The surface covered by the binder was mostly helical, formed by two stretches of the target and a short loop after the second. The target was a DUF3717 domain-containing protein from the Burkholderia cepacia complex, and the sequence used may be just one domain of it. The binder was a 126-residue nanobody, whose three variable loops are called CDR1, CDR2 and CDR3.

Target sequence: MIYSIGEVETAINIWRNRLESGDDAALCAPARALAEPYGLMVYEGRDTISDHEMTAKAREAMAVLVA

Starting nanobody: QVQLVESGGGPVEAGGSLRLSCAASGRDINNYIIAWFRQAPGKEREFLSVLFFDTGITSIADSVKGRFTMSRDPAKITVYLQMNGLKPEDTAVYYCAAAEFRRNGESSPGRPEVDWGQGTQVTVSS

Co-folded model of the target and the binder:
């Protein structure tokens, strides 16, 4: 699966928005898993990332896009 | 634009510790991600860590995990890199960088614009 930087941003925003309910620790973990791949894309100038380049937790976090 | 000023670098003995600071100004950075990078002479810039300023959510690169940690102080609008167990191979210029974390669907194509600090030199002697 190939994800755009916009898709990674969208996934992070979905997880962060769920923190509004006050369930902060468990809901932060998926956003944390995406922080490194997102940072690398932003600061190293990458427009896309393969799921093969992600950790298992990062791939799980990306599933929110289809839910 | 965000102005970033790194400080806290300098000479240190192997096995020692340093705390780097990156003070931000010019804009509210609550919706920003802040990262630390380093560049040793003759090498490409290396990603070290990233932090979401509003929540403090962080990630640390595997190469320095266990030795480096990143944190922030919202009151001082500052992020930190705590470096322990320093080795001569940690010798580099250390940079912080800031980019706005775009809320879903901003019309700007591509990547957020990045603001970089000037860097602070860390020199680890054996």
């Amino acid at each position: 699966m190939i994800y755009s930087i916009g898709e990674v941003e969208t996934a992070i925003n979905i997880w962060r928005n769920r923190l509004e309910s006050g369930d902060d620790a468990a809901l932060c973990a998926p956003a944390r898993a995406l922080a490194e791949p997102y940072g690398l894309m932003v600061y190293e100038g990458r427009d896309t990332i393969s799921d093969h380049e992600m950790t298992a937790k990062a791939r799980e976090a990306m599933a929110v896009l289809v839910a | 634009q965000v102005q970033l000023v790194e400080s806290g670098g300098g000479p240190v003995e192997a096995g020692g510790s340093l705390r780097l600071s990156c003070a931000a100004s010019g804009r509210d950075i609550n919706n920003y991600i802040i990262a630390w990078f380093r560049q040793a002479p003759g090498k490409e810039r290396e990603f070290l860590s990233v932090l979401f300023f509003d929540t403090g959510i962080t990630s640390i690169a595997d190469s320095v995990k266990g030795r480096f940690t990143m944190s922030r102080d919202p009151a001082k609008i500052t992020v930190y890199l705590q470096m322990n167990g320093l080795k001569p191979e940690d010798t580099a210029v250390y940079y912080c960088a800031a980019a706005e974390f775009r809320r879903n669907g901003e019309s700007s194509p591509g990547r957020p614009e990045v603001d970089w600090g000037q860097g602070t030199q860390v020199t680890v002697s054996s």

Residues are numbered sequentially along each chain, not by an antibody scheme. Every outcome was judged from the interface in a computed structure, and nothing was measured. Each design was built from and compared with the working design, meaning the best one up to that point.

## Design 1: I33T

I33T, in CDR1, had a positive predicted effect. Isoleucine had rested against the target's Y38 and Y43, with a backbone hydrogen bond to Y43. Threonine kept that bond and added another to the same tyrosine, although binder A97 lost its own. A small branched side chain with a hydroxyl probably suited this partly polar spot. I33T entered the working design.

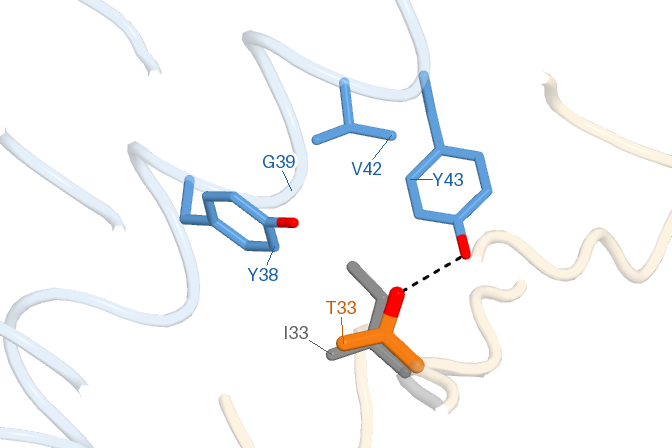
I33T is shown beside target Y38, G39, V42 and Y43, with the old side chain gray, the new one orange and the target's residues blue. Dashes in these pictures mark polar contacts in a single prediction; the text follows the consensus of the predictions, so the two can differ.

## Design 2: D54Y and F101Y

Together, D54Y in CDR2 and F101Y in CDR3 gave a negative predicted effect. Binder D54 had formed a salt bridge with target R16, whereas tyrosine only grazed target E20. Binder F101 had lain against target E9, I12, N13, R16 and Y38. Its replacement hydrogen-bonded to N13 and the E9 backbone but lost I12 and R16. Either the missing charge pair or the reduced packing could have been responsible, and neither substitution was kept.

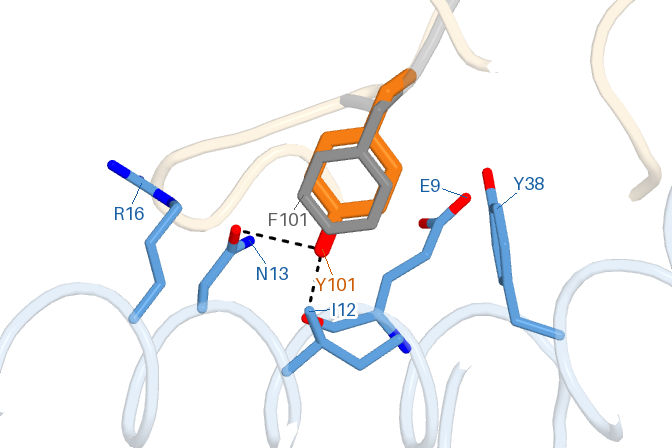
F101Y is shown with target E9, I12, N13, R16 and Y38.

## Design 3: E113P

The predicted effect of E113P, in CDR3, was neutral. Neither residue made lasting contact with the target, and the loop apparently tolerated losing a charge and gaining proline's rigid ring. The working design stayed as it was.

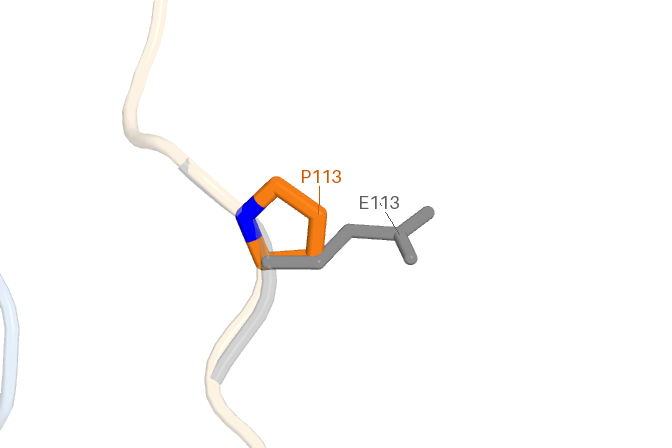
E113P is shown with no target residue near enough to be drawn.

## Design 4: A98W

A98W, also in CDR3, made no appreciable difference to the prediction. Tryptophan, like alanine, only brushed target Y43, suggesting that its extra bulk was not directed into the interface. Small contact gains elsewhere brought no advantage, and the substitution was left out.

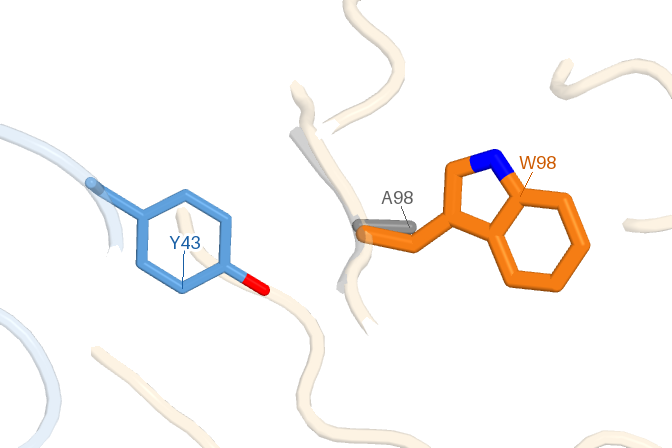
A98W is shown next to target Y43.

## Design 5: T58A and R103L

Pairing T58A in CDR2 with R103L in CDR3 was predicted to be neutral. Binder position 58 stayed at the fringe of target R32. Leucine at 103 removed a positive charge from near target R16 and made a backbone hydrogen bond to target N13. Relieving repulsion might have been expected to help, but the pair showed no net gain and was not carried forward.

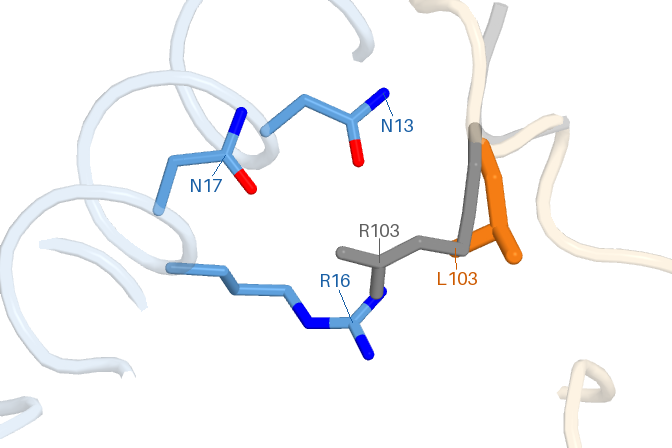
R103L is shown with target N13, R16 and N17.

## Design 6: T33A

For T33A, in CDR1, the predicted effect was negative. Alanine touched target Y38 and kept the backbone hydrogen bond to target Y43, but threonine's additional bond disappeared, as did the one from binder A99 to Y43. Threonine had now outperformed both a larger and a smaller nonpolar residue, which pointed to its hydroxyl as the useful feature. It was retained.

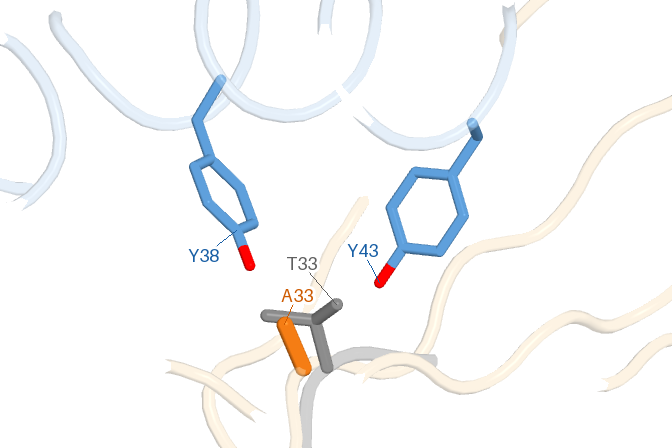
T33A is shown beside target Y38 and Y43.

## Design 7: V114N

V114N, late in CDR3, left the prediction essentially unchanged. Valine had sat against target V42 and Y43. Asparagine still met Y43 and hydrogen-bonded to the V42 backbone, so a polar contact seemed to compensate for a nonpolar one. The working design kept valine.

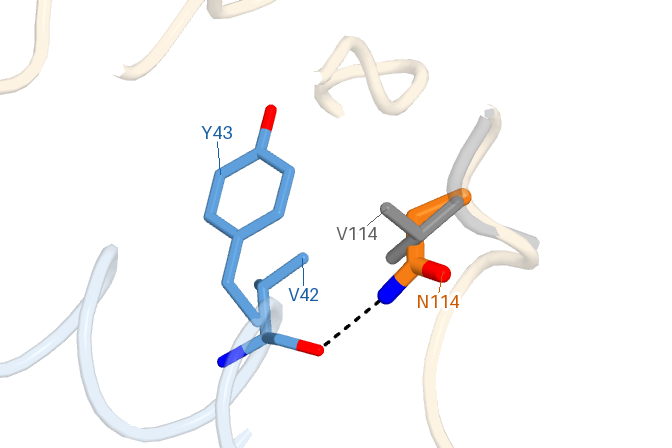
V114N is shown with target V42 and Y43.

## Design 8: F101W

The CDR3 substitution F101W had a negative predicted effect. Tryptophan preserved phenylalanine's contacts with target I12, N13, R16 and Y38 but lost the one with E9. The larger double ring may have fitted less well among these residues, and phenylalanine stayed.

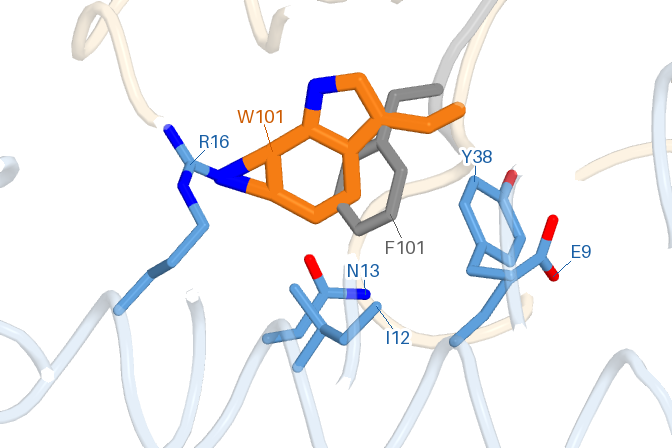
F101W is shown among target E9, I12, N13, R16 and Y38.

## Design 9: S59L

With S59L in CDR2, the predicted effect was negative. Serine and leucine both touched target A35 and E36, so the added bulk reached no new partner. Meanwhile, binder I57 lost target R32 and binder F37 lost target E44. A larger, nonpolar side chain beside the acidic E36 may have shifted the neighbouring contacts. The substitution was dropped.

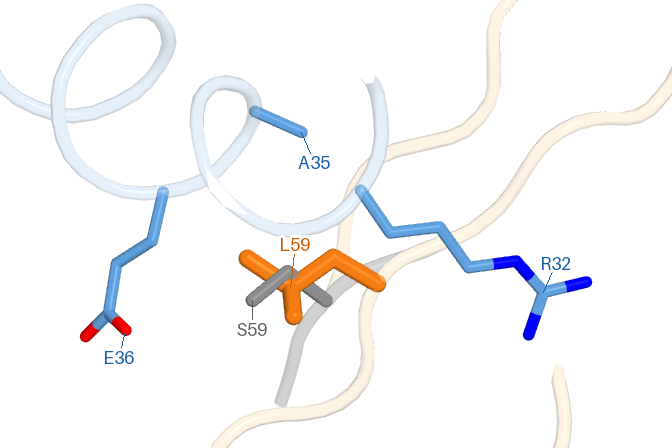
S59L is shown with target R32, A35 and E36.

## Design 10: F52E and I57F

F52E and I57F, both in CDR2, produced a strongly negative predicted effect. Binder F52 had been in contact with target I12, R16 and A35, and glutamate exchanged all of this for a salt bridge with R16. At binder position 57, the contacts moved from target A31 and R32 to R32 and A35. Putting a charge in place of a ring beside nonpolar residues was a plausible cause, though I57F may have contributed. Both were discarded.

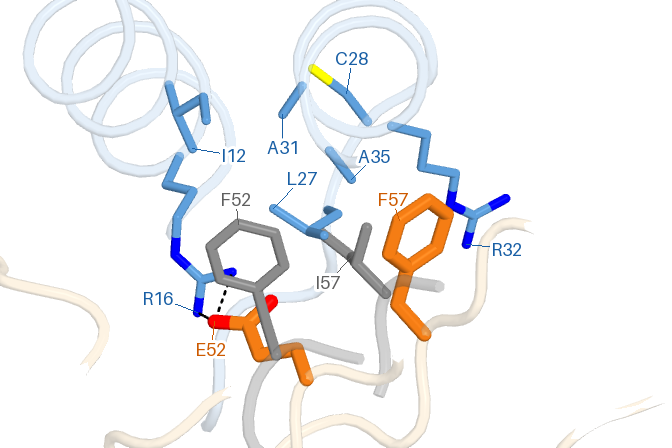
I57F and F52E are shown with target I12, R16, L27, C28, A31, R32 and A35.

## Design 11: V50H

The effect predicted for V50H, in CDR2, was negative. Valine had simply rested on target A35. Histidine also reached target G39 and hydrogen-bonded to the A35 backbone, but binder F37, F47 and V114 lost their contacts with target E44, E36 and V42, respectively. The bigger ring may have wedged the surfaces apart, so that a local gain cost packing elsewhere. Valine remained.

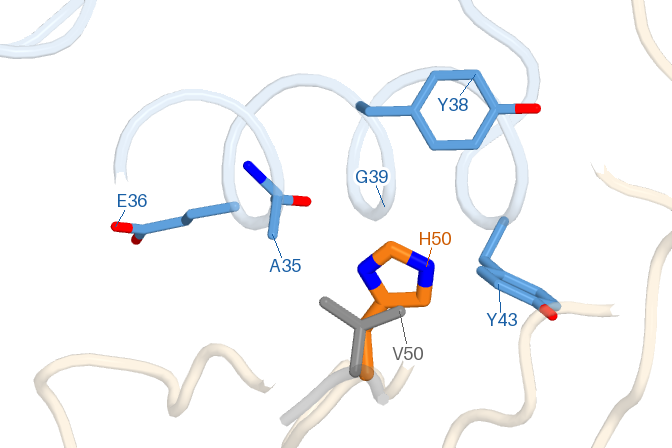
V50H is shown with target A35, E36, Y38, G39 and Y43.

## Design 12: T55I

For T55I, in CDR2, the predicted effect was positive. Threonine had made no consistent contact, whereas isoleucine lay against target R16. Binder F101 gave up its contact with that arginine, and binder R103 gained a hydrogen bond to target N13. Arginine has a hydrocarbon stem beneath its charged tip, which probably offered isoleucine a suitable surface. T55I joined I33T in the working design.

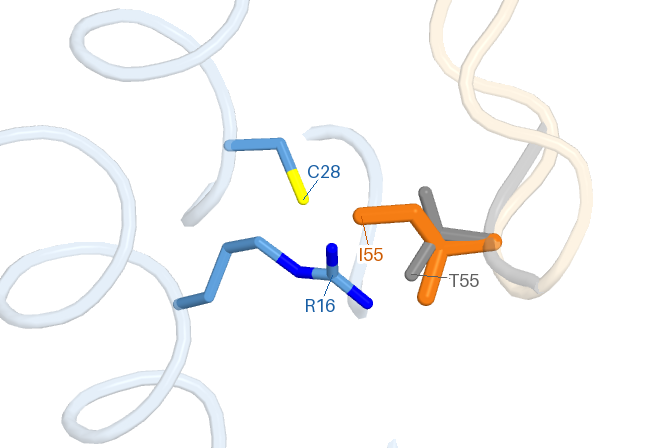
T55I is shown beside target R16 and C28.

## Design 13: F52V and R102K

Combining F52V in CDR2 with R102K in CDR3 gave a negative predicted effect. Valine touched target R16 but lost phenylalanine's contacts with target I12 and A35. Lysine kept the backbone hydrogen bond to target N13 but lost arginine's packing and salt bridge with target E9, despite carrying the same charge. Both replacements may have lacked the necessary reach, and their effects could not be separated. Neither was adopted.

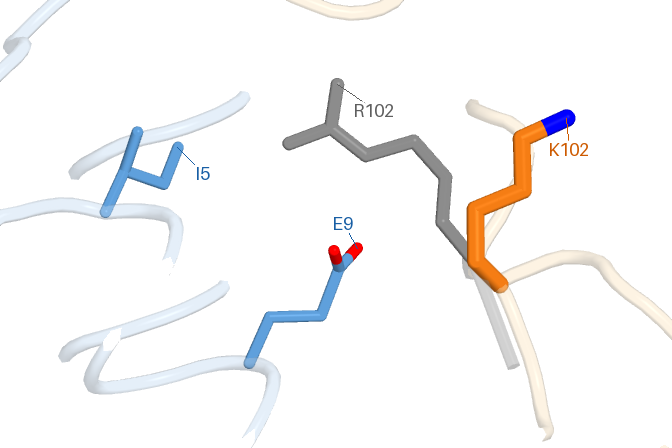
R102K is shown with target I5 and E9.

## Design 14: T33K and F52Q

The predicted effect of T33K in CDR1 with F52Q in CDR2 was strongly negative. Binder T33 had hydrogen-bonded to target Y43, and binder F52 had covered target I12 and A35. The new complex could not be modelled reliably, so no replacement contacts could be read from it. Disturbing two anchoring sites at once may have been too much, and the working design was unchanged.

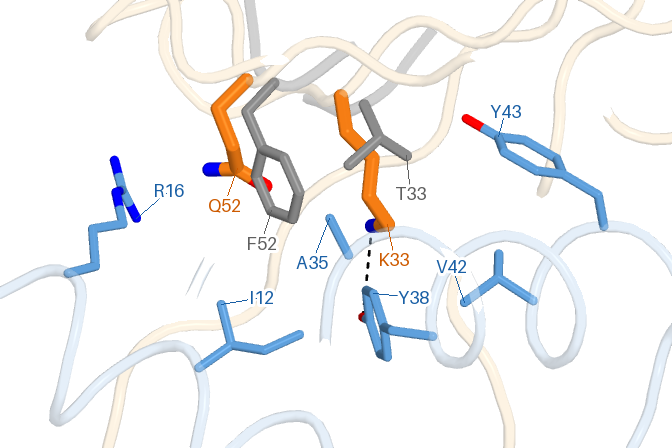
T33K and F52Q are shown with target I12, R16, A35, Y38, V42 and Y43.

## Design 15: A99W and V114K

A99W and V114K, both in CDR3, were negative in their joint predicted effect. Binder A99 had touched target Y43 and bonded to it through the backbone. Tryptophan instead met target Y38, G39 and V42, with a hydrogen bond to Y38. Lysine at 114 kept Y43 and bonded to the V42 backbone, much as asparagine had. Binder T33 lost both bonds to Y43, and binder A35 lost contact with it too. The tryptophan may have crowded this site, although it was never tried alone. The pair was set aside.

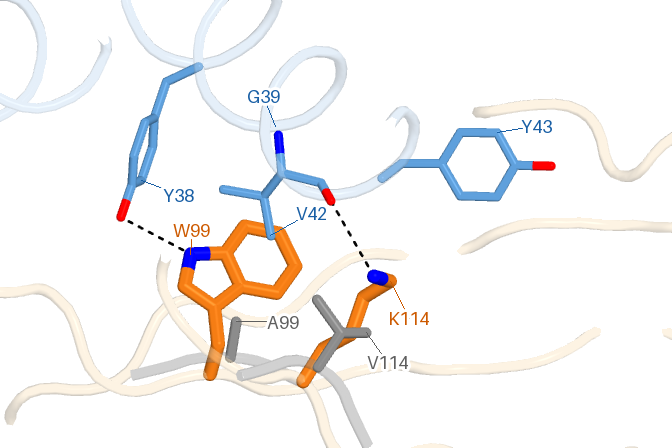
A99W and V114K are shown with target Y38, G39, V42 and Y43.

## Design 16: T58A and N104Q

T58A in CDR2 and N104Q in CDR3 together had a positive predicted effect. Binder position 58, previously only marginally in touch with target R32, now made a backbone hydrogen bond to it. Neither asparagine nor glutamine at 104 held a contact with the target. The new bond may have helped, but T58A had not formed it in design 5, so the gain could not be assigned to one substitution. Both entered the working design.

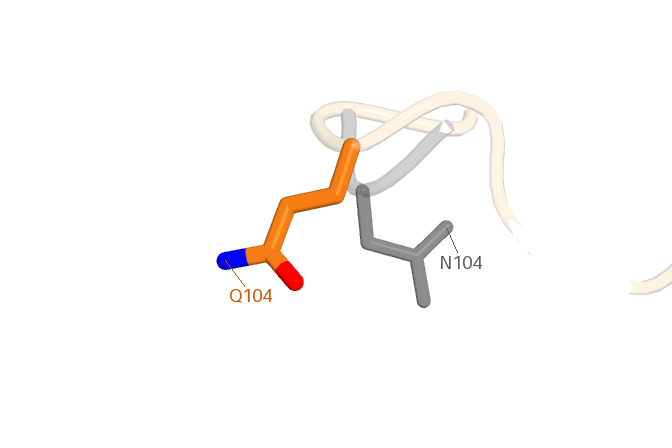
N104Q is shown with no target residue near enough to be drawn.

## Design 17: I34L and F52D

I34L in CDR1 with F52D in CDR2 had a large negative predicted effect. Binder position 34 only skimmed target Y43, before and after. Aspartate at 52 formed a salt bridge with target R16 but lost target I12 and A35, and binder I55 lost its contact with R16. As in design 10, the new charge pair apparently could not make up for the ring, though a contribution from I34L remained possible. Neither was kept.

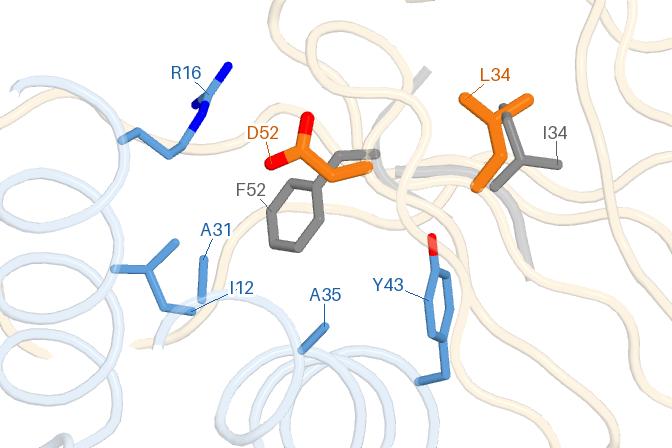
F52D and I34L are shown with target I12, R16, A31, A35 and Y43.

## The final design

Design 16 was the best overall, carrying I33T, T55I, T58A and N104Q. Its predicted improvement over the start was large, and its modelled interface was moderately confident.

Final nanobody: QVQLVESGGGPVEAGGSLRLSCAASGRDINNYTIAWFRQAPGKEREFLSVLFFDIGIASIADSVKGRFTMSRDPAKITVYLQMNGLKPEDTAVYYCAAAEFRRQGESSPGRPEVDWGQGTQVTVSS

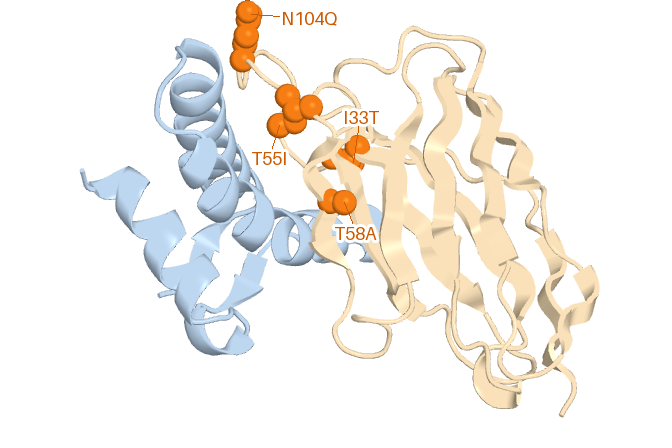
The whole final complex is shown with the target pale blue, the binder pale orange and the side chains that differ from the start as orange spheres.

## What the predictions favored

Target Y43 was a hub of the modelled interface, surrounded by binder T33, A35, F37, A97, A99 and V114. The predictions favored threonine at 33 for its hydrogen bonding and gave no support to enlarging A99. Position 114 tolerated asparagine as well as valine.

Around target I12, they favored phenylalanine at binder positions 52 and 101. Every design that replaced either fared worse, although only F101W was tested alone. Target R16 was best served by a salt bridge from binder D54 and nonpolar contact from I55. Binder R102 and R111 paired with target E9 and D47, though R111 was never varied. Near target R32, A35 and E36, the preferred binder residues were compact: V50, S59 and, in combination with Q104, A58.

The predictions argued against extra bulk at binder positions 50, 59 and 101, and against trading the ring at 52 for a charge. A new hydrogen bond or salt bridge did not pay off when the surrounding contacts were lost in making it.